The target is phloem sap 13 kDa protein 1, from Petrosaviidae.

Target sequence: MGSFFSSLVTPPPAGDDPNSAVVAAHSKATYDQQWEAAKSSGKLLVIDFSASWCGPCRFIEPAFKEMASRFTDVVFVKIDVDELADVAKTWKVEAMPTFVLAKGGKEVSRVVGAKKDELERKISMYISS

Starting minibinder sequence: GPPFVPENPDAMPWPPEYEDPMENLRYLFGVNTYYMSEEERREYRRMVERRLKAKGLSPELVREIMDLFDEVMRAQ

Here is the predicted structure of the unmutated complex.
Amino acid sequence: MGSFFSSLVTPPPAGDDPNSAVVAAHSKATYDQQWEAAKSSGKLLVIDFSASWCGPCRFIEPAFKEMASRFTDVVFVKIDVDELADVAKTWKVEAMPTFVLAKGGKEVSRVVGAKKDELERKISMYISS
Amino acid sequence: GPPFVPENPDAMPWPPEYEDPMENLRYLFGVNTYYMSEEERREYRRMVERRLKAKGLSPELVREIMDLFDEVMRAQ
């Protein structure tokens, strides 16, 4: 009964921003495509696990978009945890936002919370390693 | 005090799975609305009521759930 209600009371996700360098993955296929592309190219991948009910996610969103526009050699993907719950579960996301940093098909770091300075520092750290 | 206050203001946890479905709903209503404006909360309320009715829940159960929602809003 409890999990039956969660989809009924979930706010709709925010619409896509067509001017953003962030890839909004609305399907597992899109997520898998971005994962494989980043793995194959050797680029750092940053996955933003977000939710429409998450105020801190709203606060950091402009900074995340700005980072995506500046770190053009990094792949930035946004996942709504209610839309792609299986992917969020696979990564054991326990709070939103969670930013997973992956390189070479492997998680290298993560940031839990709307901590824009820490996120930028870790992105900078892992671009070259 | 309020029924939901985030422990970490930088991050929102997954809703827990309570054994009592009404407690699950209370938590979800709190989490889903905490950062909403009054206008957003009104739109959200309409959406929830519409979805519950579309699922075929009895009018009595829908009323009970929406009364719970209003209780949560008053506590925030």
């Amino acid at each position: 009964m409890g999990s039956f209600f969660s989809s009924l009371v979930t706010p709709p996700p925010a619409g896509d921003d067509p001017n953003s360098a962030v890839v909004a993955a609305h399907s597992k296929a899109t997520y898998d495509q971005q994962w494989e592309a980043a793995k194959s190219s050797g680029k750092l991948l940053v996955i933003d696990f977000s939710a429409s009910w998450c105020g801190p996610c709203r606060f950091i969103e402009p900074a995340f978009k700005e980072m995506a526009s500046r770190f053009t050699d990094v792949v930035f993907v946004k996942i709504d945890v209610d839309e792609l719950a299986d992917v969020a579960k696979t990564w054991k996301v326990e709070a939103m936002p969670t930013f997973v940093l992956a390189k070479g098909g492997k998680e290298v770091s993560r940031v839990v919370g709307a901590k824009k300075d820490e996120l930028e520092r870790k992105i900078s750290m892992y671009i070259s390693s | 005090g309020p029924p939901f206050v985030p422990e970490n203001p930088d991050a929102m946890p997954w809703p827990p799975e309570y054994e009592d479905p009404m407690e699950n709903l209370r938590y979800l209503f709190g989490v889903n609305t905490y950062y909403m404006s009054e206008e957003e909360r009104r739109e959200y309320r309409r959406m929830v009521e519409r979805r519950l009715k579309a699922k075929g829940l009895s009018p009595e159960l829908v009323r009970e759930i929406m009364d719970l929602f209003d209780e949560v809003m008053r506590a925030q």

Structures and outcomes are computed rather than measured, with each effect drawn from a comparison of predicted interfaces.

The first step introduces Asn32Leu into the binder's first helix, and the predicted interface is less stable than that of the starting design. Asn32 hydrogen-bonds to the backbone of target Val9 and rests against target Pro11 and Trp53. With leucine, the binder can no longer be placed reliably. Its branched side chain cannot form a hydrogen bond and may fit the two rings too poorly to offer anything in return. The starting design remains the incumbent, the best design so far and the basis for the next mutation.

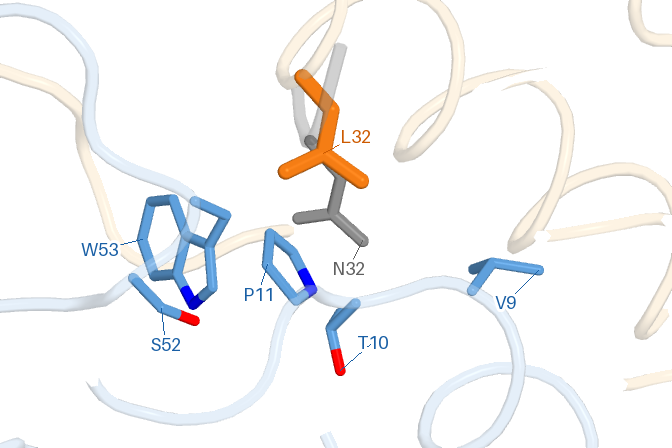
Asn32Leu near target Val9, Pro11 and Trp53, with the old side chain in gray, the new one in orange and target residues in blue. In every panel, a dashed line is a polar contact in that particular model; only those that persist from model to model count as bonds in the text.

As a variant of the incumbent, Trp14Arg is predicted to be a stronger binder. In the loop before the binder's first helix, Trp14 contacts target Val81, Glu94 and Met96 and hydrogen-bonds to the backbone of target Val93. Arginine keeps the Val81 contact, hydrogen-bonds to that residue's backbone, and pairs its own backbone with that of Glu94. A flexible polar side chain may let the loop meet these backbone groups more comfortably than a rigid indole does. Although binder Leu52 loses contact with target Leu8, Trp14Arg is carried forward.

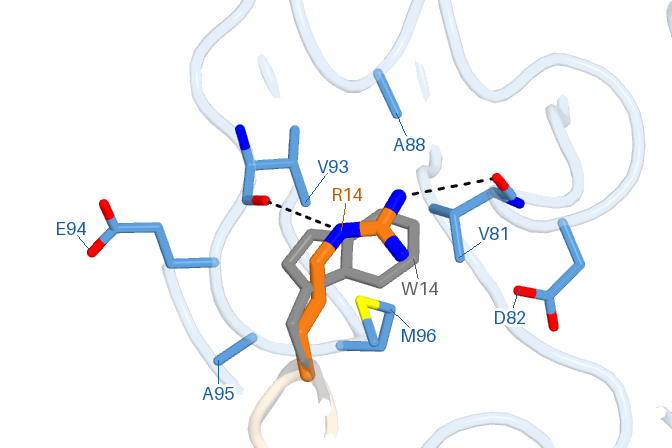
Trp14Arg beside target Val81, Val93, Glu94 and Met96.

The combined Pro16Arg, Asn24His and Glu38Pro change is predicted to help binding. Neither binder position 16, in the loop, nor 38, in the second helix, has a persistent target contact before or after. In the first helix, Asn24 hydrogen-bonds to the backbone of target Gly2, whereas His24 lies against Gly2 and hydrogen-bonds to target Ser6. Binder Arg14 also gains contact with target Met96. Histidine's ability to both pack and bond may contribute, but no mutation is tested alone. All three enter the incumbent.

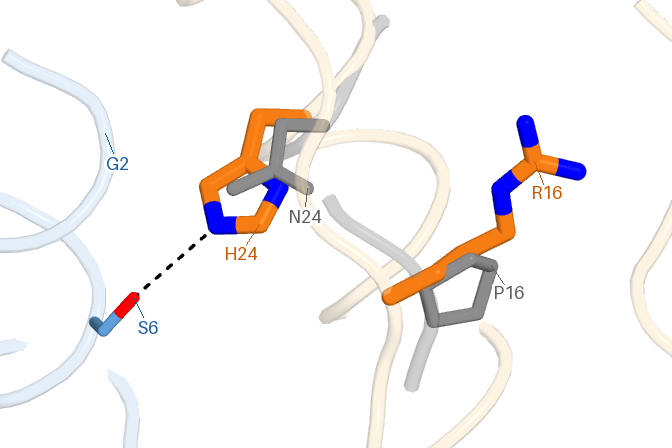
Asn24His and Pro16Arg, shown with target Gly2 and Ser6.

After Ala11Val, the modelled interface is about as stable as before. Ala11, in the binder's loop, only grazes target Pro56, Ala95, Met96, Pro97 and Gly113. Valine makes firmer contact with Ala95, but binder Arg14 loses target Met96, so gain and loss may cancel. The mutation is not retained.

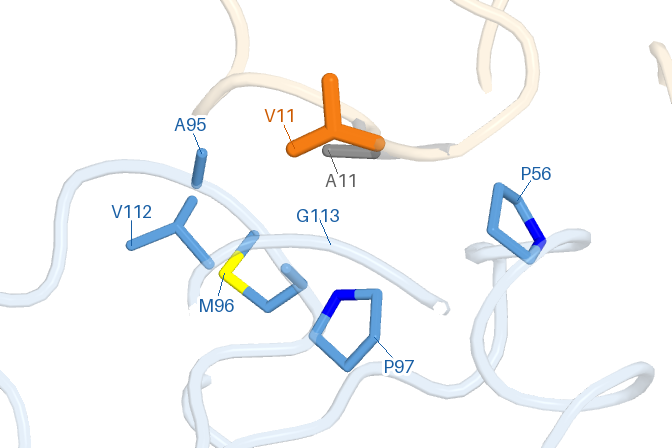
Ala11Val among target Pro56, Ala95, Met96, Pro97 and Gly113.

At the same position, Ala11Ile is expected to give about as effective a binder as the incumbent. The larger side chain reaches target Ala95 and Val112, while binder Arg14 and Leu52 lose target Met96 and Phe5, respectively. Added hydrophobic bulk here seems tolerated but unrewarded, and Ala11 stays.

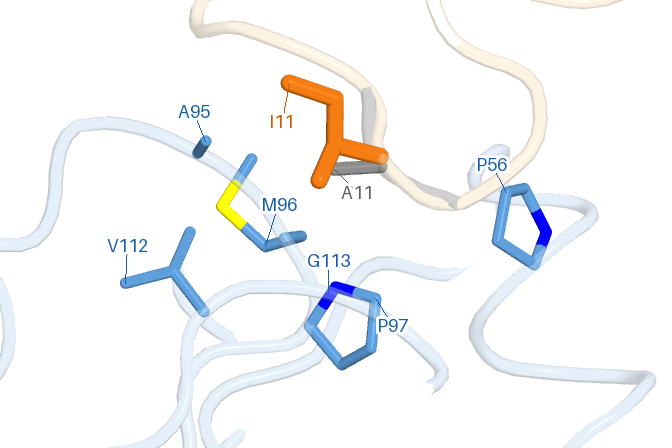
Ala11Ile near target Ala95, Met96 and Val112.

The Met47Phe change, in the binder's second helix, is computed to be roughly neutral for binding. Both side chains lie against target Pro12, so the ring finds no new partner. Binder Arg51 loses its hydrogen bonds to the backbone of target Ser7, Leu8 and Thr10, and the contacts do not explain why this costs so little. The incumbent is unchanged.

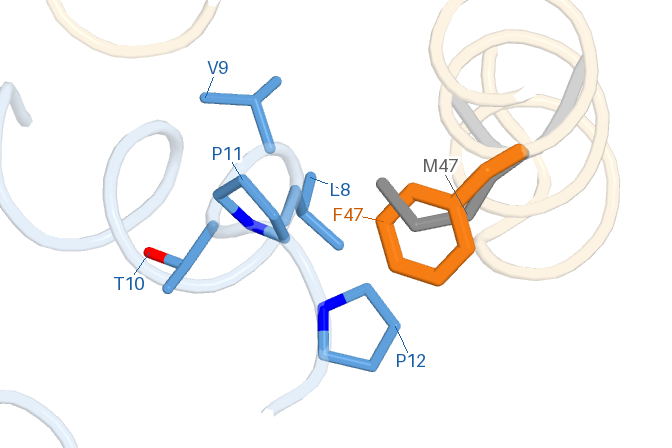
Met47Phe alongside the target segment from Leu8 to Pro12.

The next step, Leu57Phe, leaves the predicted stability of the interface much as it was. From the loop after the binder's second helix, leucine just brushes target Phe5, whereas phenylalanine engages target Phe4, Phe5 and Leu8. Binder Leu52 meanwhile loses Phe5, suggesting that the ring partly takes over a hydrophobic surface already in use. Leu57 is kept.

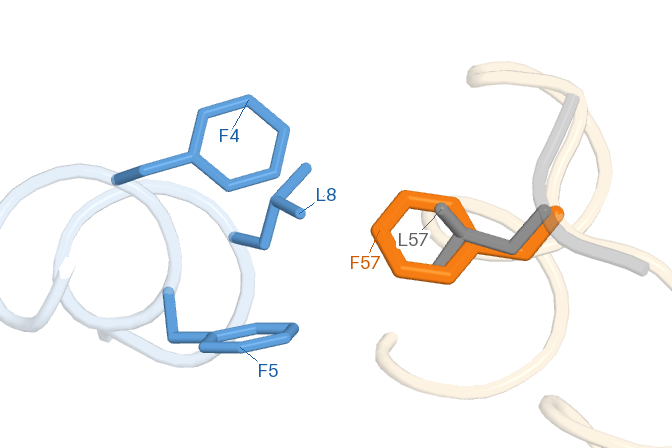
Leu57Phe with target Phe4, Phe5 and Leu8.

The Leu52Tyr variant is predicted to bind about as well as the incumbent. Leu52, in the binder's second helix, contacts target Phe5. Tyrosine adds a hydrogen bond to that residue's backbone and extends to target Leu8 and Val9. However, binder Pro21 loses target Phe5, and binder His24 loses target Gly2 and Ser6. Gains by one helix may be offset by losses from the other, and the mutation is set aside.

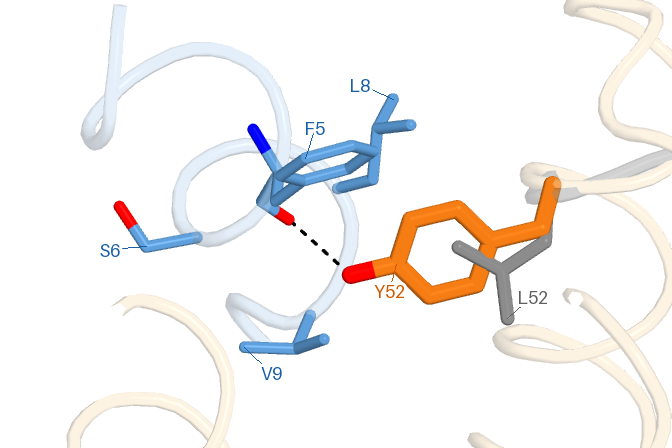
Leu52Tyr next to target Phe5, Ser6, Leu8 and Val9.

The Glu40Asp change has little effect on modelled binding. Glu40, in the binder's second helix, forms a salt bridge with target Arg58, which the shorter aspartate does not maintain. Binder Arg14 and Leu52 also lose target Met96 and Phe5, respectively. The salt bridge therefore appears dispensable, as charge pairs competing with water often are. The incumbent keeps Glu40.

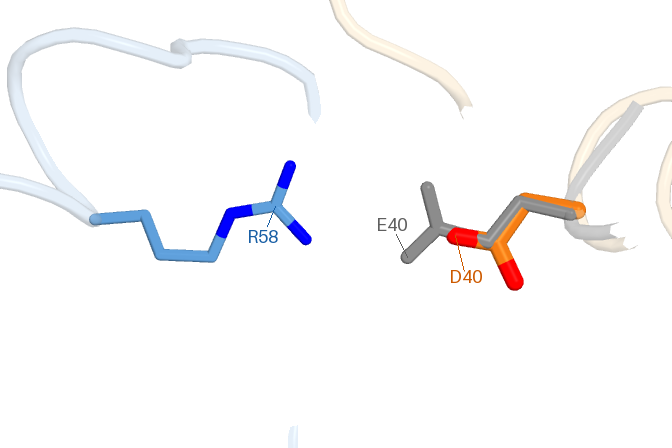
Glu40Asp and target Arg58.

With Asn32Glu, the predicted interface is far less stable. Asparagine's hydrogen bond to target Val9 and its contacts with target Pro11 and Trp53 give way to a complex with no dependable arrangement. A likely reason is that glutamate brings a negative charge into a largely nonpolar site and cannot donate a side-chain hydrogen bond. The mutation is discarded.

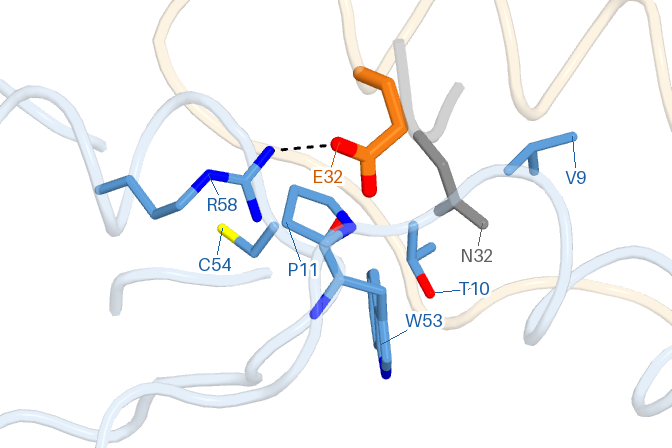
Asn32Glu near target Val9, Pro11, Trp53 and Arg58.

As a variant of the incumbent, Leu25Trp is expected to be a much weaker binder. Both residues reach target Phe5 and Val9 from the binder's first helix, but with tryptophan, binder Pro21 loses target Met1 and Phe5, and binder Leu52 also loses Phe5. The bulky indole may crowd a closely fitted patch without reaching any new partner. Leu25 stays.

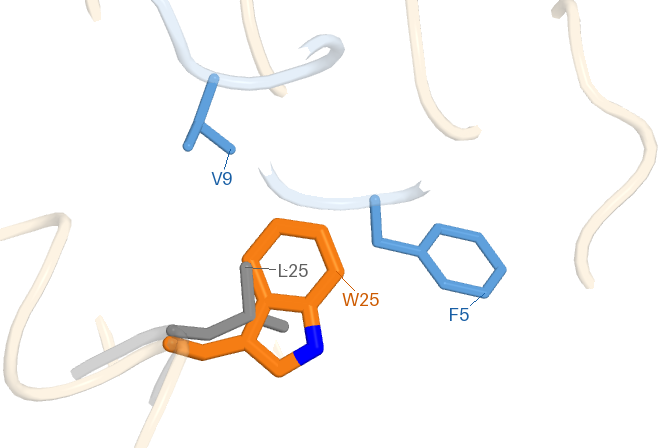
Leu25Trp beside target Phe5 and Val9.

Together, Met12Val, Arg14Leu and Tyr35Phe are predicted to hurt binding severely. All three sit in binder loops. Met12 contacts target Trp53, Cys54 and Pro56 and pairs backbones with target Met96. Arg14 contacts target Val93, Glu94 and Met96 and pairs backbones with Glu94. Tyr35 covers target Gly55 and Pro56 while its backbone hydrogen-bonds to target Arg58. The variant has no trustworthy placement. Shorter, branched side chains might unsettle the backbone pairing, but no single mutation can be blamed, and none is kept.

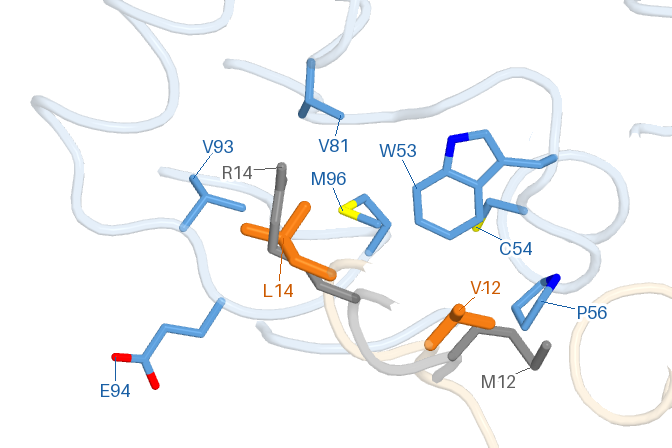
Arg14Leu and Met12Val with target Trp53, Cys54, Pro56, Glu94 and Met96.

The computed interface after Pro9Gln is about as stable as the incumbent's. Either residue at this binder loop position only skims target Pro56, which may explain the indifference. Binder Arg14 loses target Met96 at no evident cost, and Pro9 is retained.

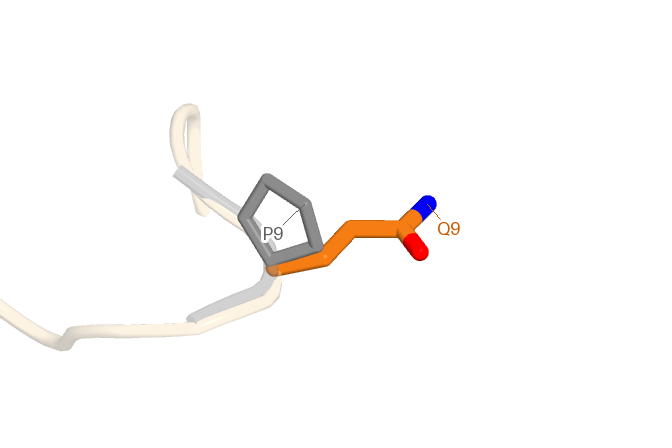
Pro9Gln, with no target residue close enough to be drawn.

The variant combining Asp10Asn, Met12Thr and Pro21Ile is predicted to be a far weaker binder. In the incumbent, loop residue Asp10 touches target Gly113 and pairs backbones with target Ala114, Met12 links the target's Trp53 region to Met96, and Pro21 meets target Met1 and Phe5 from the first helix. The variant cannot be positioned with any certainty. Both steps that replace binder Met12 thus fare badly, which suggests that it matters, although neither isolates it. All three mutations are dropped.

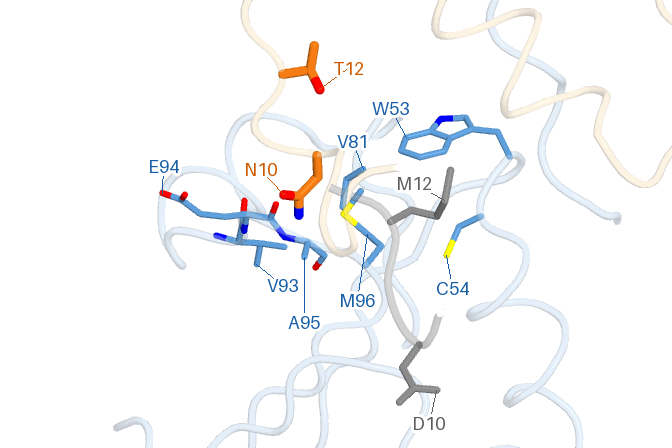
Met12Thr and Asp10Asn, laid onto the earlier design's pose, near target Trp53, Cys54, Glu94 and Met96.

The Tyr35Leu change hurts predicted binding. Leucine keeps target Gly55 and gains target Phe59, but the contact with target Pro56 and the hydrogen bond to target Arg58 disappear. Binder Val31 also loses target Trp53, and binder Arg14 loses target Glu94 and Met96. A flat ring may cover the glycine and proline better, and so steady the neighbouring contacts. Tyr35 remains.

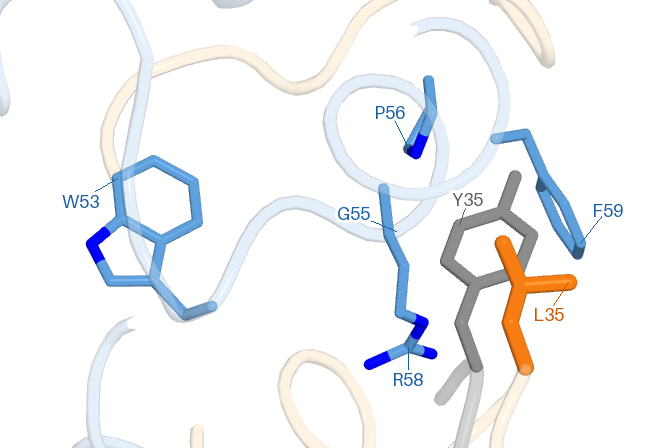
Tyr35Leu near target Gly55, Pro56, Arg58 and Phe59.

After Asn32Tyr, the modelled interface is far more stable. Tyrosine gives up the hydrogen bond to target Val9 but lies against target Val9, Thr10, Pro11 and Trp53. Aromatic rings pack well with proline and tryptophan, and this broad contact may repay the lost bond in a way that leucine and glutamate cannot. Elsewhere, binder Leu52 shifts from target Phe5 to Leu8, and binder Tyr35 and Arg51 lose hydrogen bonds to target Arg58 and Ser7, respectively. This variant becomes the incumbent.

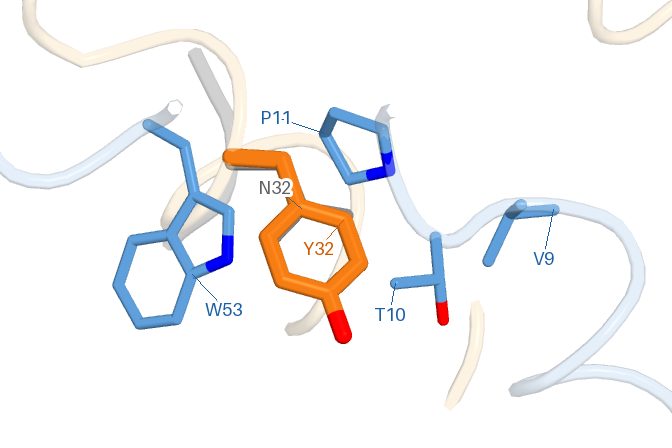
Asn32Tyr with target Val9, Thr10, Pro11 and Trp53.

Relative to this incumbent, Tyr32Thr is expected to be a much weaker binder. Without the ring that spans target Val9, Thr10, Pro11 and Trp53, no reliable binding arrangement emerges. Threonine is probably too short to bridge these residues, and a hydroxyl alone seems no substitute. Tyr32 is kept.

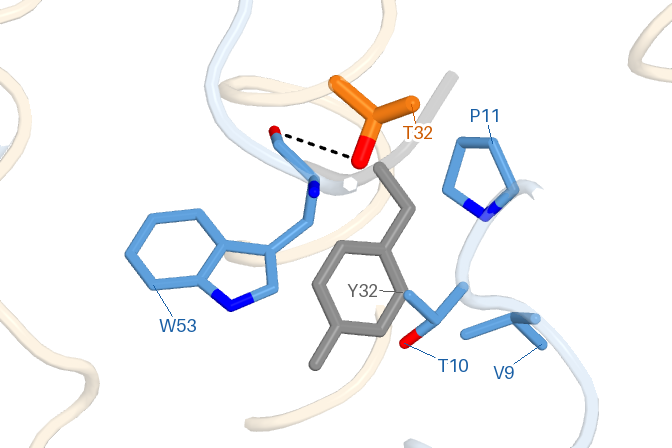
Tyr32Thr with target Val9, Thr10, Pro11 and Trp53.

The Pro15Met change is predicted to hurt binding. Both residues contact target Trp53 from the binder's loop, so the contacts do not explain the difference. Proline may help by restricting the loop's backbone, and it is retained.

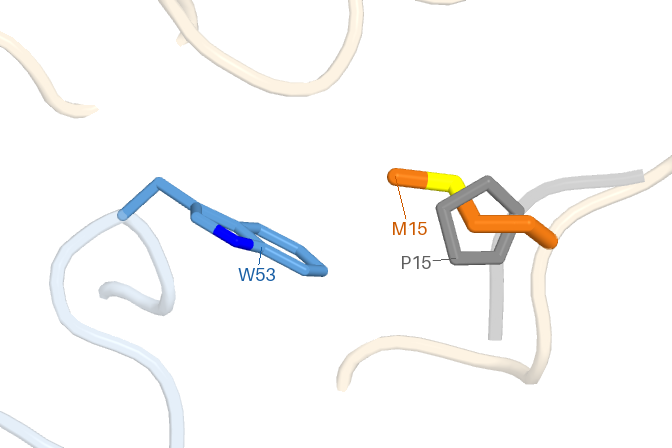
Pro15Met beside target Trp53.

The best design overall carries Trp14Arg, Pro16Arg, Asn24His, Asn32Tyr and Glu38Pro. Its interface is modelled with confidence, and it is predicted to bind far better than the starting design.

Final sequence: GPPFVPENPDAMPRPREYEDPMEHLRYLFGVYTYYMSPEERREYRRMVERRLKAKGLSPELVREIMDLFDEVMRAQ

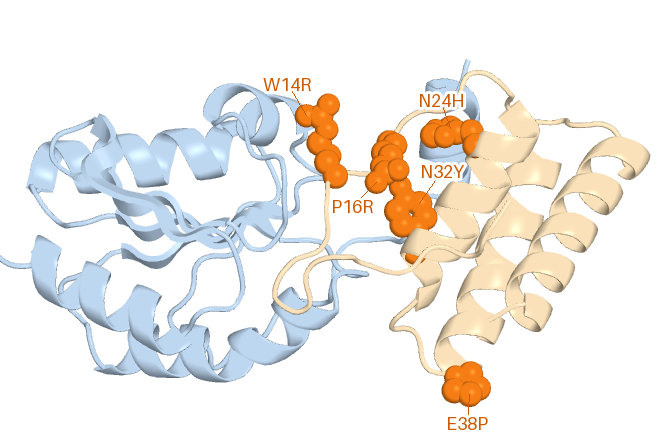
The whole final complex, with the target in pale blue, the binder in pale orange and side chains that differ from the start as orange spheres.

The predictions favor a binder that joins the target's N-terminal segment to the surface around its Trp53. The clearest preference is for tyrosine at binder position 32, against target Pro11 and Trp53. Binder Tyr35 is preferred over leucine at target Gly55 and Pro56, and binder Pro15 over methionine at Trp53. Target Phe5 and Val9 suit a moderately sized hydrophobic residue at binder position 25. Nearby, binder Leu28, Phe29 and Val48 also cover Val9, while binder Tyr44 and Arg51 hydrogen-bond to the target's backbone. The favored loop pairs the backbones of binder Asp10, Met12 and Arg14 with target Ala114, Met96 and Glu94, respectively, with arginine preferred to tryptophan at 14 and methionine probably worth preserving at 12.

The predictions disfavor leucine, glutamate or threonine at binder position 32 and tryptophan at 25. They show no net benefit from larger side chains at binder positions 11, 47, 52 or 57, where enlargement comes with lost contacts elsewhere, and little dependence on the salt bridge to target Arg58.